# Designing a minibinder against a Lentisphaera serine phosphatase

This site on a Lentisphaera serine phosphatase is rich in arginine, lysine and histidine, spread over strands, loops and helices. Such side chains interact well with water, so a binder that covers them has to offer charged or polar partners in exchange, while also fitting against their rings and hydrocarbon stems. All structures and binding effects described here are predicted by computation, and none is measured in a laboratory.

Target sequence, possibly a single domain of the protein: MNVAIKVQALLGERHCGDMGLYREFNNGSLLAILVDVTGHGDEAGRLAKKIESRLVFQEDQEVESYLDVVNEICRGEIGCAAGVVKISTDNRFTYAGVGNVLCHIYRNNESKSLVSKDGMLGVRKGSYFKQEYQLEPKNLVLMHTDGLSDFSKKELFFLEHENINSIVHRLVRDCGKMTDDMGCLGIKI

Starting 65-residue minibinder: SELTLAEAFQQAGIPDYVSGENGNVILFDEDDNESEATAKIVEKDGKSYLKIEQDGEVKYFLVEA

The two are predicted to dock like this:
């Protein structure tokens, strides 16, 4: 599996409130998270770094467990949205998310947008909604923050045959709003 | 006081990159050609630098936390 991450602070800010991480385990399975901390600037960047420094990725942990960890790290803080993806060695995809982090799957030139629960980690959340799909080689998974405009199916058709580095680079360049922190995480199976 | 790699690249004026596999970065030229590099933040004489190493060459860009 190939992974690319691009995050970029709001113009004029030194620190980014969007954060992406992934871990590929020795068995070939993968865990990835994209976080969108509320606001921008120094306070949002500080919380994003706190989350990054305290996350521990382990085999056999469910996507909900990572959302619970982020919720506890953010308790009493300004809050965040997050999306968590797990892909097993047989390409079984699992997703759960809270707030306005978006996740899309691209299979056979068709896209599917996944559902995240309303809420804000560290502030207010309900139960999670876990979604599972079987993926195949060359299928594409894209997570992004609301700092990117929602991409159209048309914009991704000519990109989906490219490598994940080029896809993520072009999505941030072409779909970035420049009004907030920007974050994109891509996985090609 | 702590910069991420992404924040350092932005300060250095090198926006055309992504994080790649195994801690490497991918740089893009004006024609969108990819190249691999190694990047990290280092401290030297009380200052922070984005260090980029590619093809046996090393470049340093001053950054501020």
């Amino acid at each position: 599996m190939n992974v690319a991450i691009k995050v970029q602070a709001l113009l004029g800010e030194r620190h980014c409130g969007d954060m992406g991480l992934y871990r590929e385990f020795n068995n070939g399975s993968l865990l990835a998270i994209l976080v969108d901390v509320t606001g921008h600037g120094d306070e949002a960047g500080r919380l994003a770094k706190k989350i990054e420094s305290r996350l521990v990725f382990q085999e056999d942990q469910e996507v909900e467990s990572y959302l619970d960890v982020v919720n506890e790290i953010c308790r009493g803080e300004i809050g965040c949205a997050a999306g968590v993806v797990k892909i097993s060695t047989d390409n079984r995809f699992t997703y759960a998310g809270v707030g306005n982090v978006l996740c899309h799957i691209y299979r056979n030139n068709e896209s599917k947008s996944l559902v995240s629960k309303d809420g804000m980690l560290g502030v207010r959340k309900g139960s999670y909604f876990k979604q599972e799909y079987q993926l195949e080689p060359k299928n594409l998974v894209l997570m992004h923050t609301d700092g990117l405009s929602d991409f159209s199916k048309k914009e991704l058709f000519f990109l989906e045959h490219e490598n994940i580095n080029s896809i993520v680079h072009r999505l941030v360049r072409d779909c970035g709003k420049m009004t907030d922190d920007m974050g994109c995480l891509g996985i090609k199976i | 006081s702590e910069l991420t790699l992404a924040e350092a690249f932005q300060q250095a004026g090198i926006p055309d990159y992504v994080s790649g596999e195994n801690g490497n970065v991918i740089l893009f030229d004006e024609d969108d050609n990819e190249s691999e590099a190694t990047a990290k933040i280092v401290e030297k004489d009380g200052k922070s630098y984005l260090k980029i190493e590619q093809d046996g060459e090393v470049k340093y860009f001053l950054v501020e936390a």

Initially, E7 in the binder's first helix meets target R14, H15, C16 and K49. In the binder's first strand, S19 pairs backbone to backbone with target I5, and in its second, F28 rests against the target helix bearing N165, S166 and H169. Every substitution below is in the binder, and each mutant is built on the best design so far and compared with it.

## E34A and E64W

The mutant with E34A and E64W ranks worse than the starting design and is dropped. Alanine in the third strand loses the hydrogen bond to target N163, while tryptophan in the fifth trades packing and a salt bridge with target R14 for a glancing contact. Either loss could be responsible, apparently outweighing a new backbone hydrogen bond from binder E21 to target Y22.

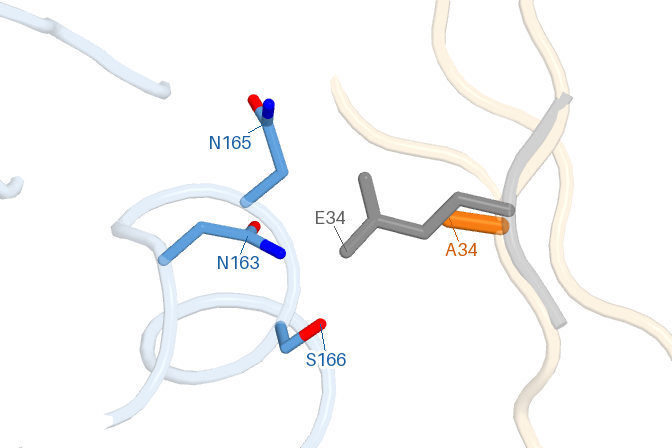
E34A, with the old side chain in gray, the new one in orange and target N163, N165 and S166 in blue. These views use one predicted model apiece and draw its polar contacts as dashes; the text counts only contacts that most of the models share.

## A6F and F28H

With A6F and F28H, predicted affinity is far lower, and neither is kept. Phenylalanine adds bulk where helical A6 fits against target V7, and histidine offers target N165, S166 and H169 a smaller, more polar ring. The mutant cannot be placed reliably, so crowding and weakened packing are only possible explanations.

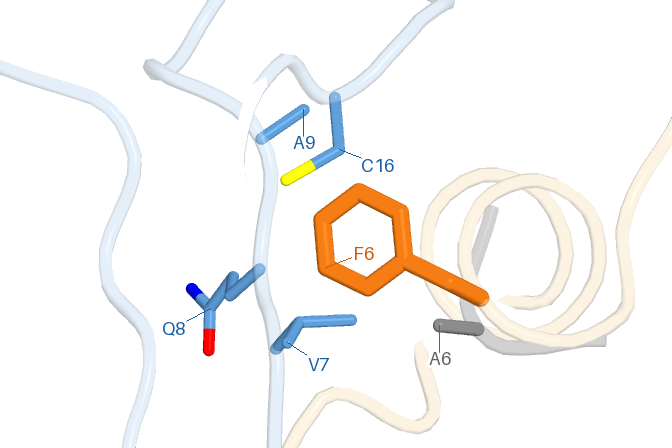
A6F superimposed on the earlier design's pose, beside target V7, Q8, A9 and C16.

## S1Q and Q11L

S1Q with Q11L ranks better and becomes the best design so far. The N-terminal glutamine brushes target H15 and R46, where serine had no stable contact. In the helix, leucine turns a marginal contact with target R14 into packing, plausibly against the arginine's hydrocarbon stem. Either substitution may supply the gain.

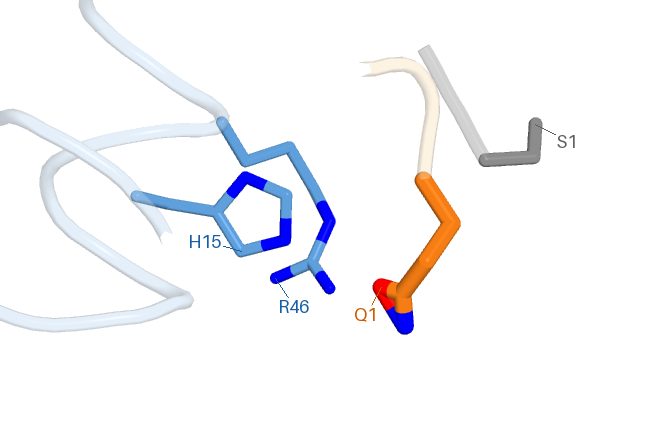
S1Q near target H15 and R46.

## E64Q

E64Q scores about level with the best design so far, so glutamate stays. Packing and a salt bridge with target R14 give way to a hydrogen bond, and the backbone of binder V63 also bonds to that arginine. Neutral polar contacts seem able to stand in for the charge pair.

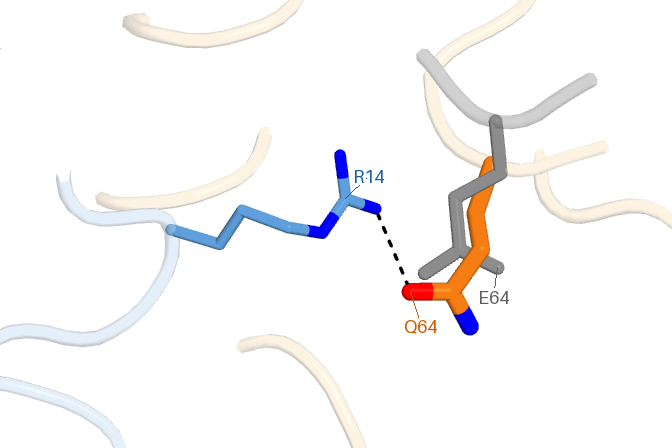
E64Q beside target R14.

## G20I

Predicted affinity is higher with G20I, which is carried forward. Glycine in the first strand only grazes target Y22, whereas isoleucine makes a backbone hydrogen bond to it, and binder V18 gains packing against target A4. A beta-branched residue may hold the strand in an extended shape better than flexible glycine does.

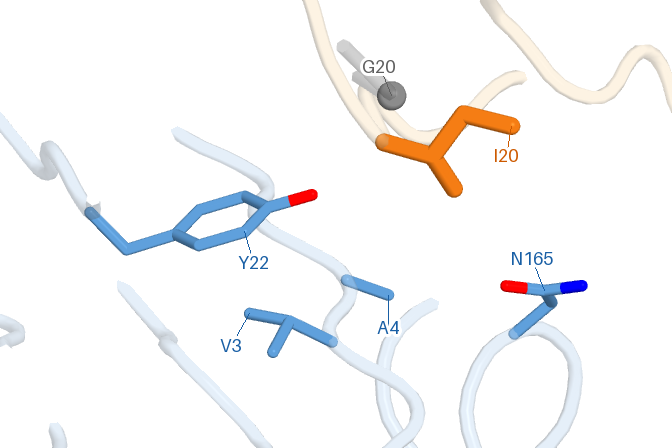
G20I among target V3, A4, Y22 and N165.

## E2Q and E64W

Together, E2Q and E64W score far below the best design so far and are discarded. Loop residue E2 lies loosely by target H15 and K49, and E64 forms a salt bridge with target R14. Losing both negative charges or adding a bulky ring could hurt, but there is no dependable bound model to tell which.

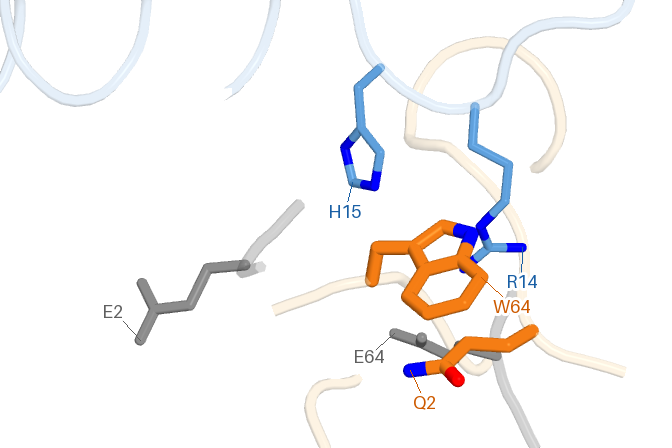
E64W and E2Q overlaid on the earlier design's pose, with target R14 and H15.

## F28Y

F28Y alone ranks far worse, so phenylalanine stays. The only addition is a hydroxyl on the ring that lies against target N165, S166 and H169. The mutant's placement is uncertain, but the result suggests that this spot lacks room or a polar partner for that group.

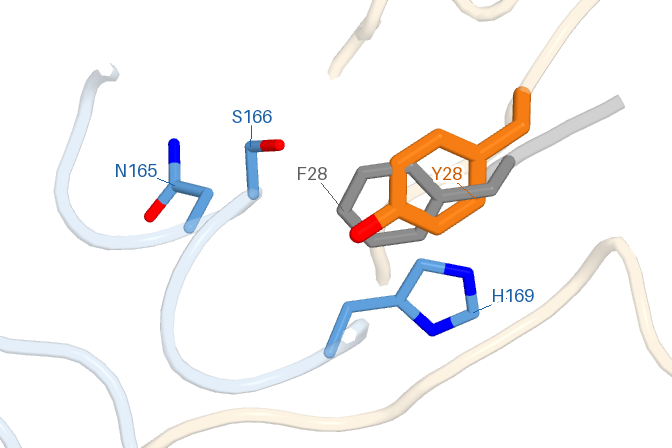
F28Y on the earlier design's pose, facing target N165, S166 and H169.

## E7L and Y17R

Combining E7L with Y17R gives far lower predicted affinity, and the pair is rejected. Leucine cannot reproduce glutamate's salt bridge to target K49 or its hydrogen bonds to target H15 and the C16 backbone. In the first strand, arginine brings a like charge to where tyrosine lies along target K6. Both could contribute, though no credible complex emerges to show it.

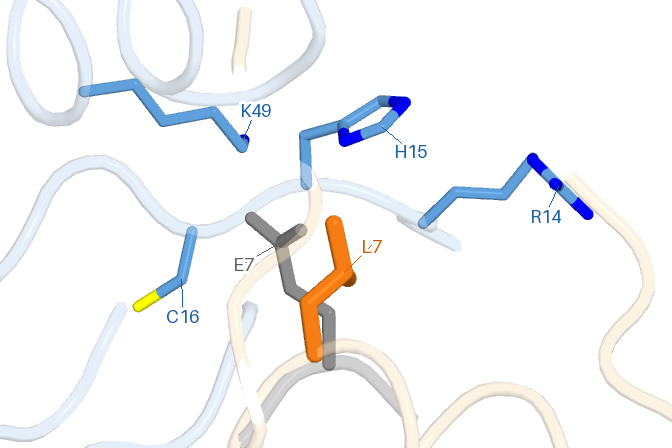
E7L on the earlier design's pose, amid target R14, H15, C16 and K49.

## Q1D and E7L

The Q1D and E7L mutant ranks far worse and is set aside. In the best design so far, Q1 now nestles against target H15, R46 and K49, hydrogen bonding to K49 and the backbones of D42 and R46. Aspartate is shorter and lacks the amide donor, and leucine again removes E7's carboxylate. Either may explain why no convincing binding mode is found.

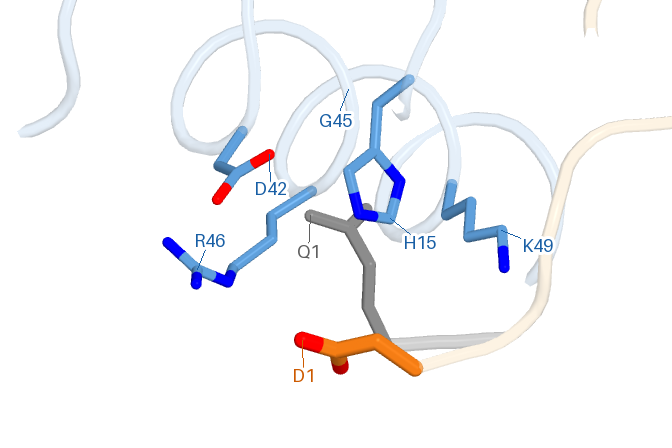
Q1D with target H15, D42, G45, R46 and K49.

## E2D and A6R

E2D paired with A6R scores far below the best design so far, which stands. Aspartate shortens a side chain only lightly touching target H15 and K49, while arginine replaces the small methyl group against target V7. A long cation near a basic surface is a plausible liability, although the bound geometry is unresolved.

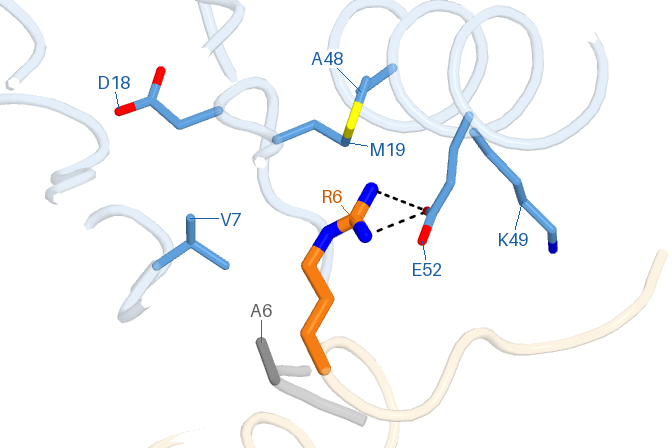
A6R with target V7, D18, M19, A48, K49 and E52.

## E7P and Q10S

Predicted affinity is far lower for E7P with Q10S, and neither is adopted. Proline removes the carboxylate serving target H15, C16 and K49 and may distort the binder's helix. Serine may be too short to keep Q10's packing and hydrogen bond at target A9. Without a trustworthy pose, these remain inferences.

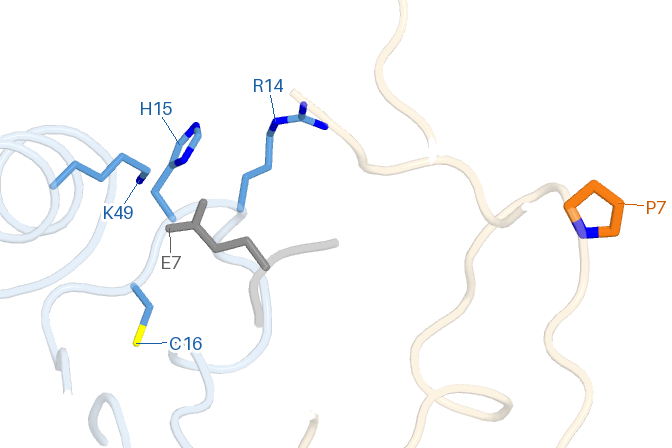
E7P laid over the earlier design's pose, near target R14, H15, C16 and K49.

## T4W and E7D

A mutant carrying T4W and E7D ranks far worse and goes no further. Tryptophan greatly enlarges the loop residue resting on target K49. Aspartate keeps E7's charge but may not reach its partners. The complex is too uncertain to distinguish excess bulk from lost reach.

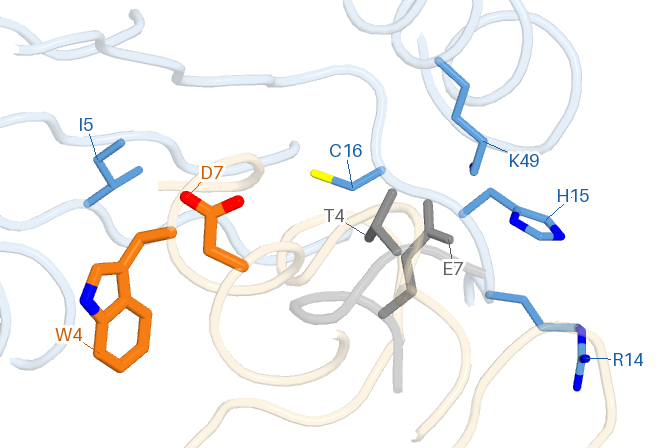
E7D and T4W on the earlier design's pose, with target I5, R14, H15, C16 and K49.

## Q1E and D16H

Q1E plus D16H scores far below the best design so far and is not retained. Glutamate matches glutamine's length, but its side chain cannot donate hydrogen bonds to the target backbone at D42 and R46. Histidine replaces an acidic loop residue lying against target H169. No reliable arrangement is predicted, and either change could be at fault.

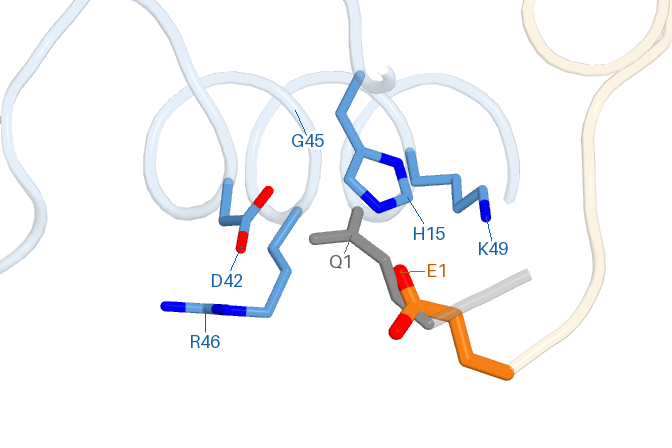
Q1E beside target H15, D42, G45, R46 and K49.

## S19I and E21S

With S19I and E21S, predicted affinity is higher, making this the best design so far. The contacts do not explain the gain: binder position 19 keeps its backbone pairing with target I5, and position 21 still just skims target Y22. Isoleucine's preference for strands may help, as may removing a charge that lay near target E24 in the starting design.

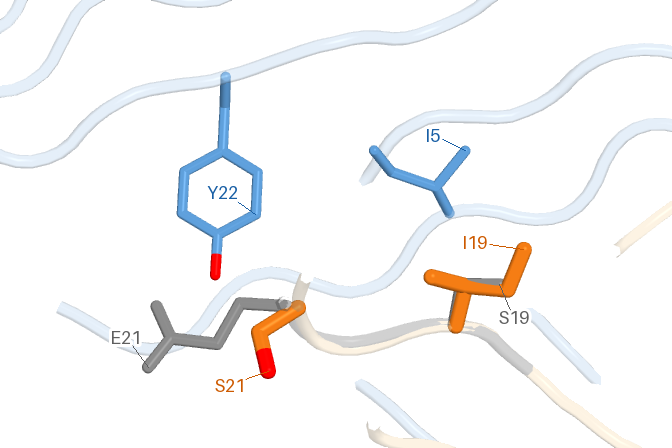
S19I and E21S alongside target I5 and Y22.

## I20L

I20L ranks worse, leaving isoleucine in place. The backbone hydrogen bond to target Y22 persists, binder Y17 gains a hydrogen bond to the target V7 backbone, and binder E64 gains packing on target R14. These contacts do not account for the decline, but isoleucine's advantage over both leucine and glycine fits a role for beta branching.

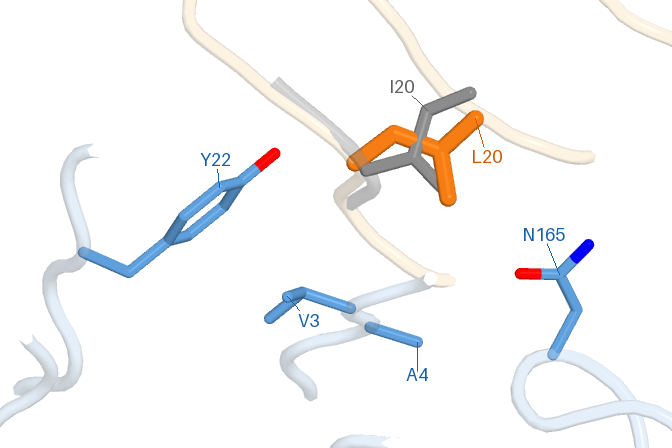
I20L among target V3, A4, Y22 and N165.

## Y17E

Y17E scores below the best design so far and is dropped. Glutamate keeps the backbone hydrogen bond to target K6 and replaces packing with a salt bridge. Elsewhere, binder D32 gains a hydrogen bond to target H169, but binder V18 loses its packing against target N165 and V168. The new polar contacts apparently fail to repay the lost packing.

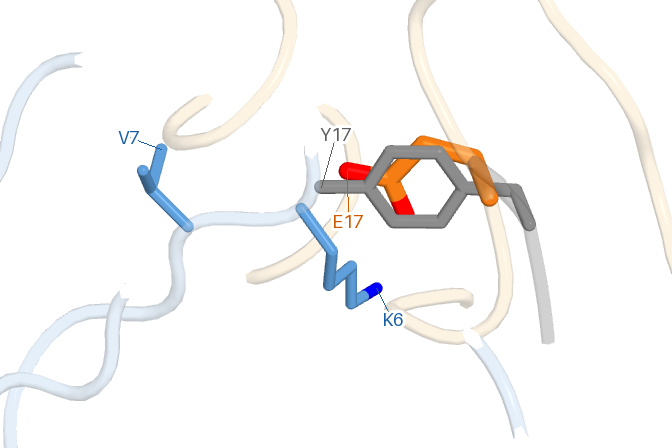
Y17E next to target K6 and V7.

## L11W and F28H

For L11W with F28H, predicted affinity is far lower, so neither is taken up. Tryptophan may be too large for leucine's place against target R14, though the mutant has no well-defined pose. Histidine again replaces the ring on the target helix, consistent with the sensitivity seen in F28Y, but its own effect is not isolated.

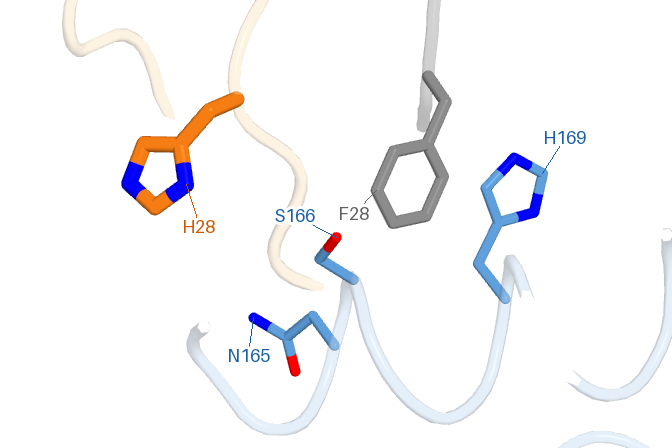
F28H superimposed on the earlier design's pose, with target N165, S166 and H169.

## Y17L

The Y17L mutant ranks worse, and tyrosine is retained. Leucine makes only faint contact with target K6, losing both the packing and the backbone hydrogen bond. Binder E34 also loses a hydrogen bond to target N165, while binder D32 gains one to target H169. Taken with Y17E, this suggests that a broad ring suits the lysine better than charge or hydrophobicity alone.

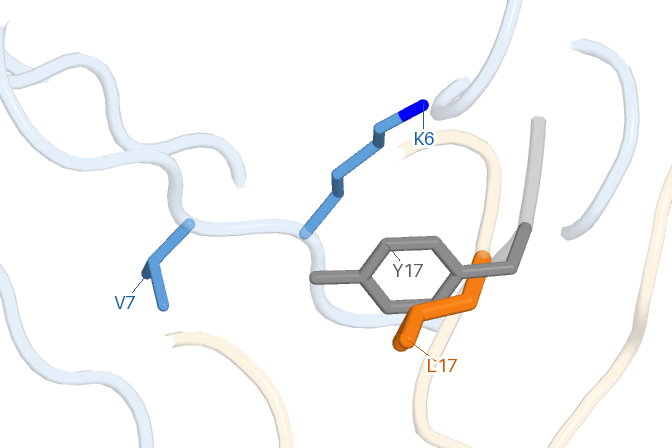
Y17L next to target K6 and V7.

## The resulting design

The best design overall carries S1Q, Q11L, S19I, G20I and E21S. It ranks far better than the start, and its interface is predicted with confidence.

Final sequence: QELTLAEAFQLAGIPDYVIISNGNVILFDEDDNESEATAKIVEKDGKSYLKIEQDGEVKYFLVEA

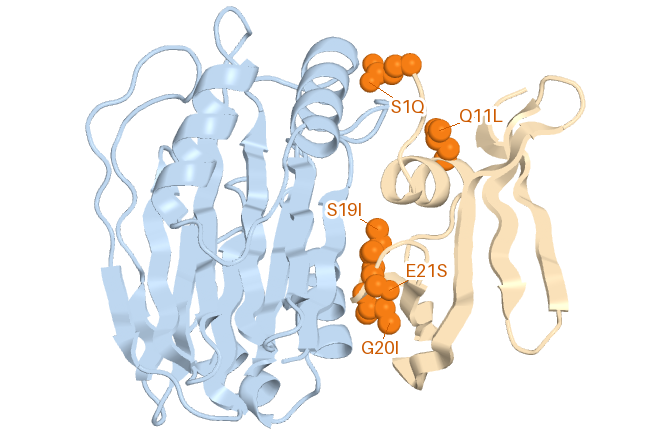
The final complex, with the target in pale blue, the binder in pale orange and side chains that differ from the start as orange spheres.

## What this target wants from a binder

The predictions favor a binder strand that hydrogen bonds through its backbone to target I5, K6 and Y22. They prefer tyrosine at binder position 17 and beta-branched isoleucine at 20, and possibly at 19. Against the target helix, the favored design uses nonpolar V18, I26 and F28, flanked by D32 pairing with target R173 and E34 bonding to target N163 and N165.

On the basic patch around target R14, H15 and K49, it places an amide at binder position 1, glutamate at 7 and leucine at 11, although these positions are only changed in paired substitutions. Binder position 64 accepts glutamate or glutamine.

The clearest thing to avoid is a hydroxyl on binder F28. Paired substitutions also argue, less directly, against histidine at 28, acids at 1, replacing E7, and bulky residues at 4, 6, 11 or 64. Basic as the site is, an extra salt bridge does not necessarily raise predicted affinity when it comes at the expense of packing.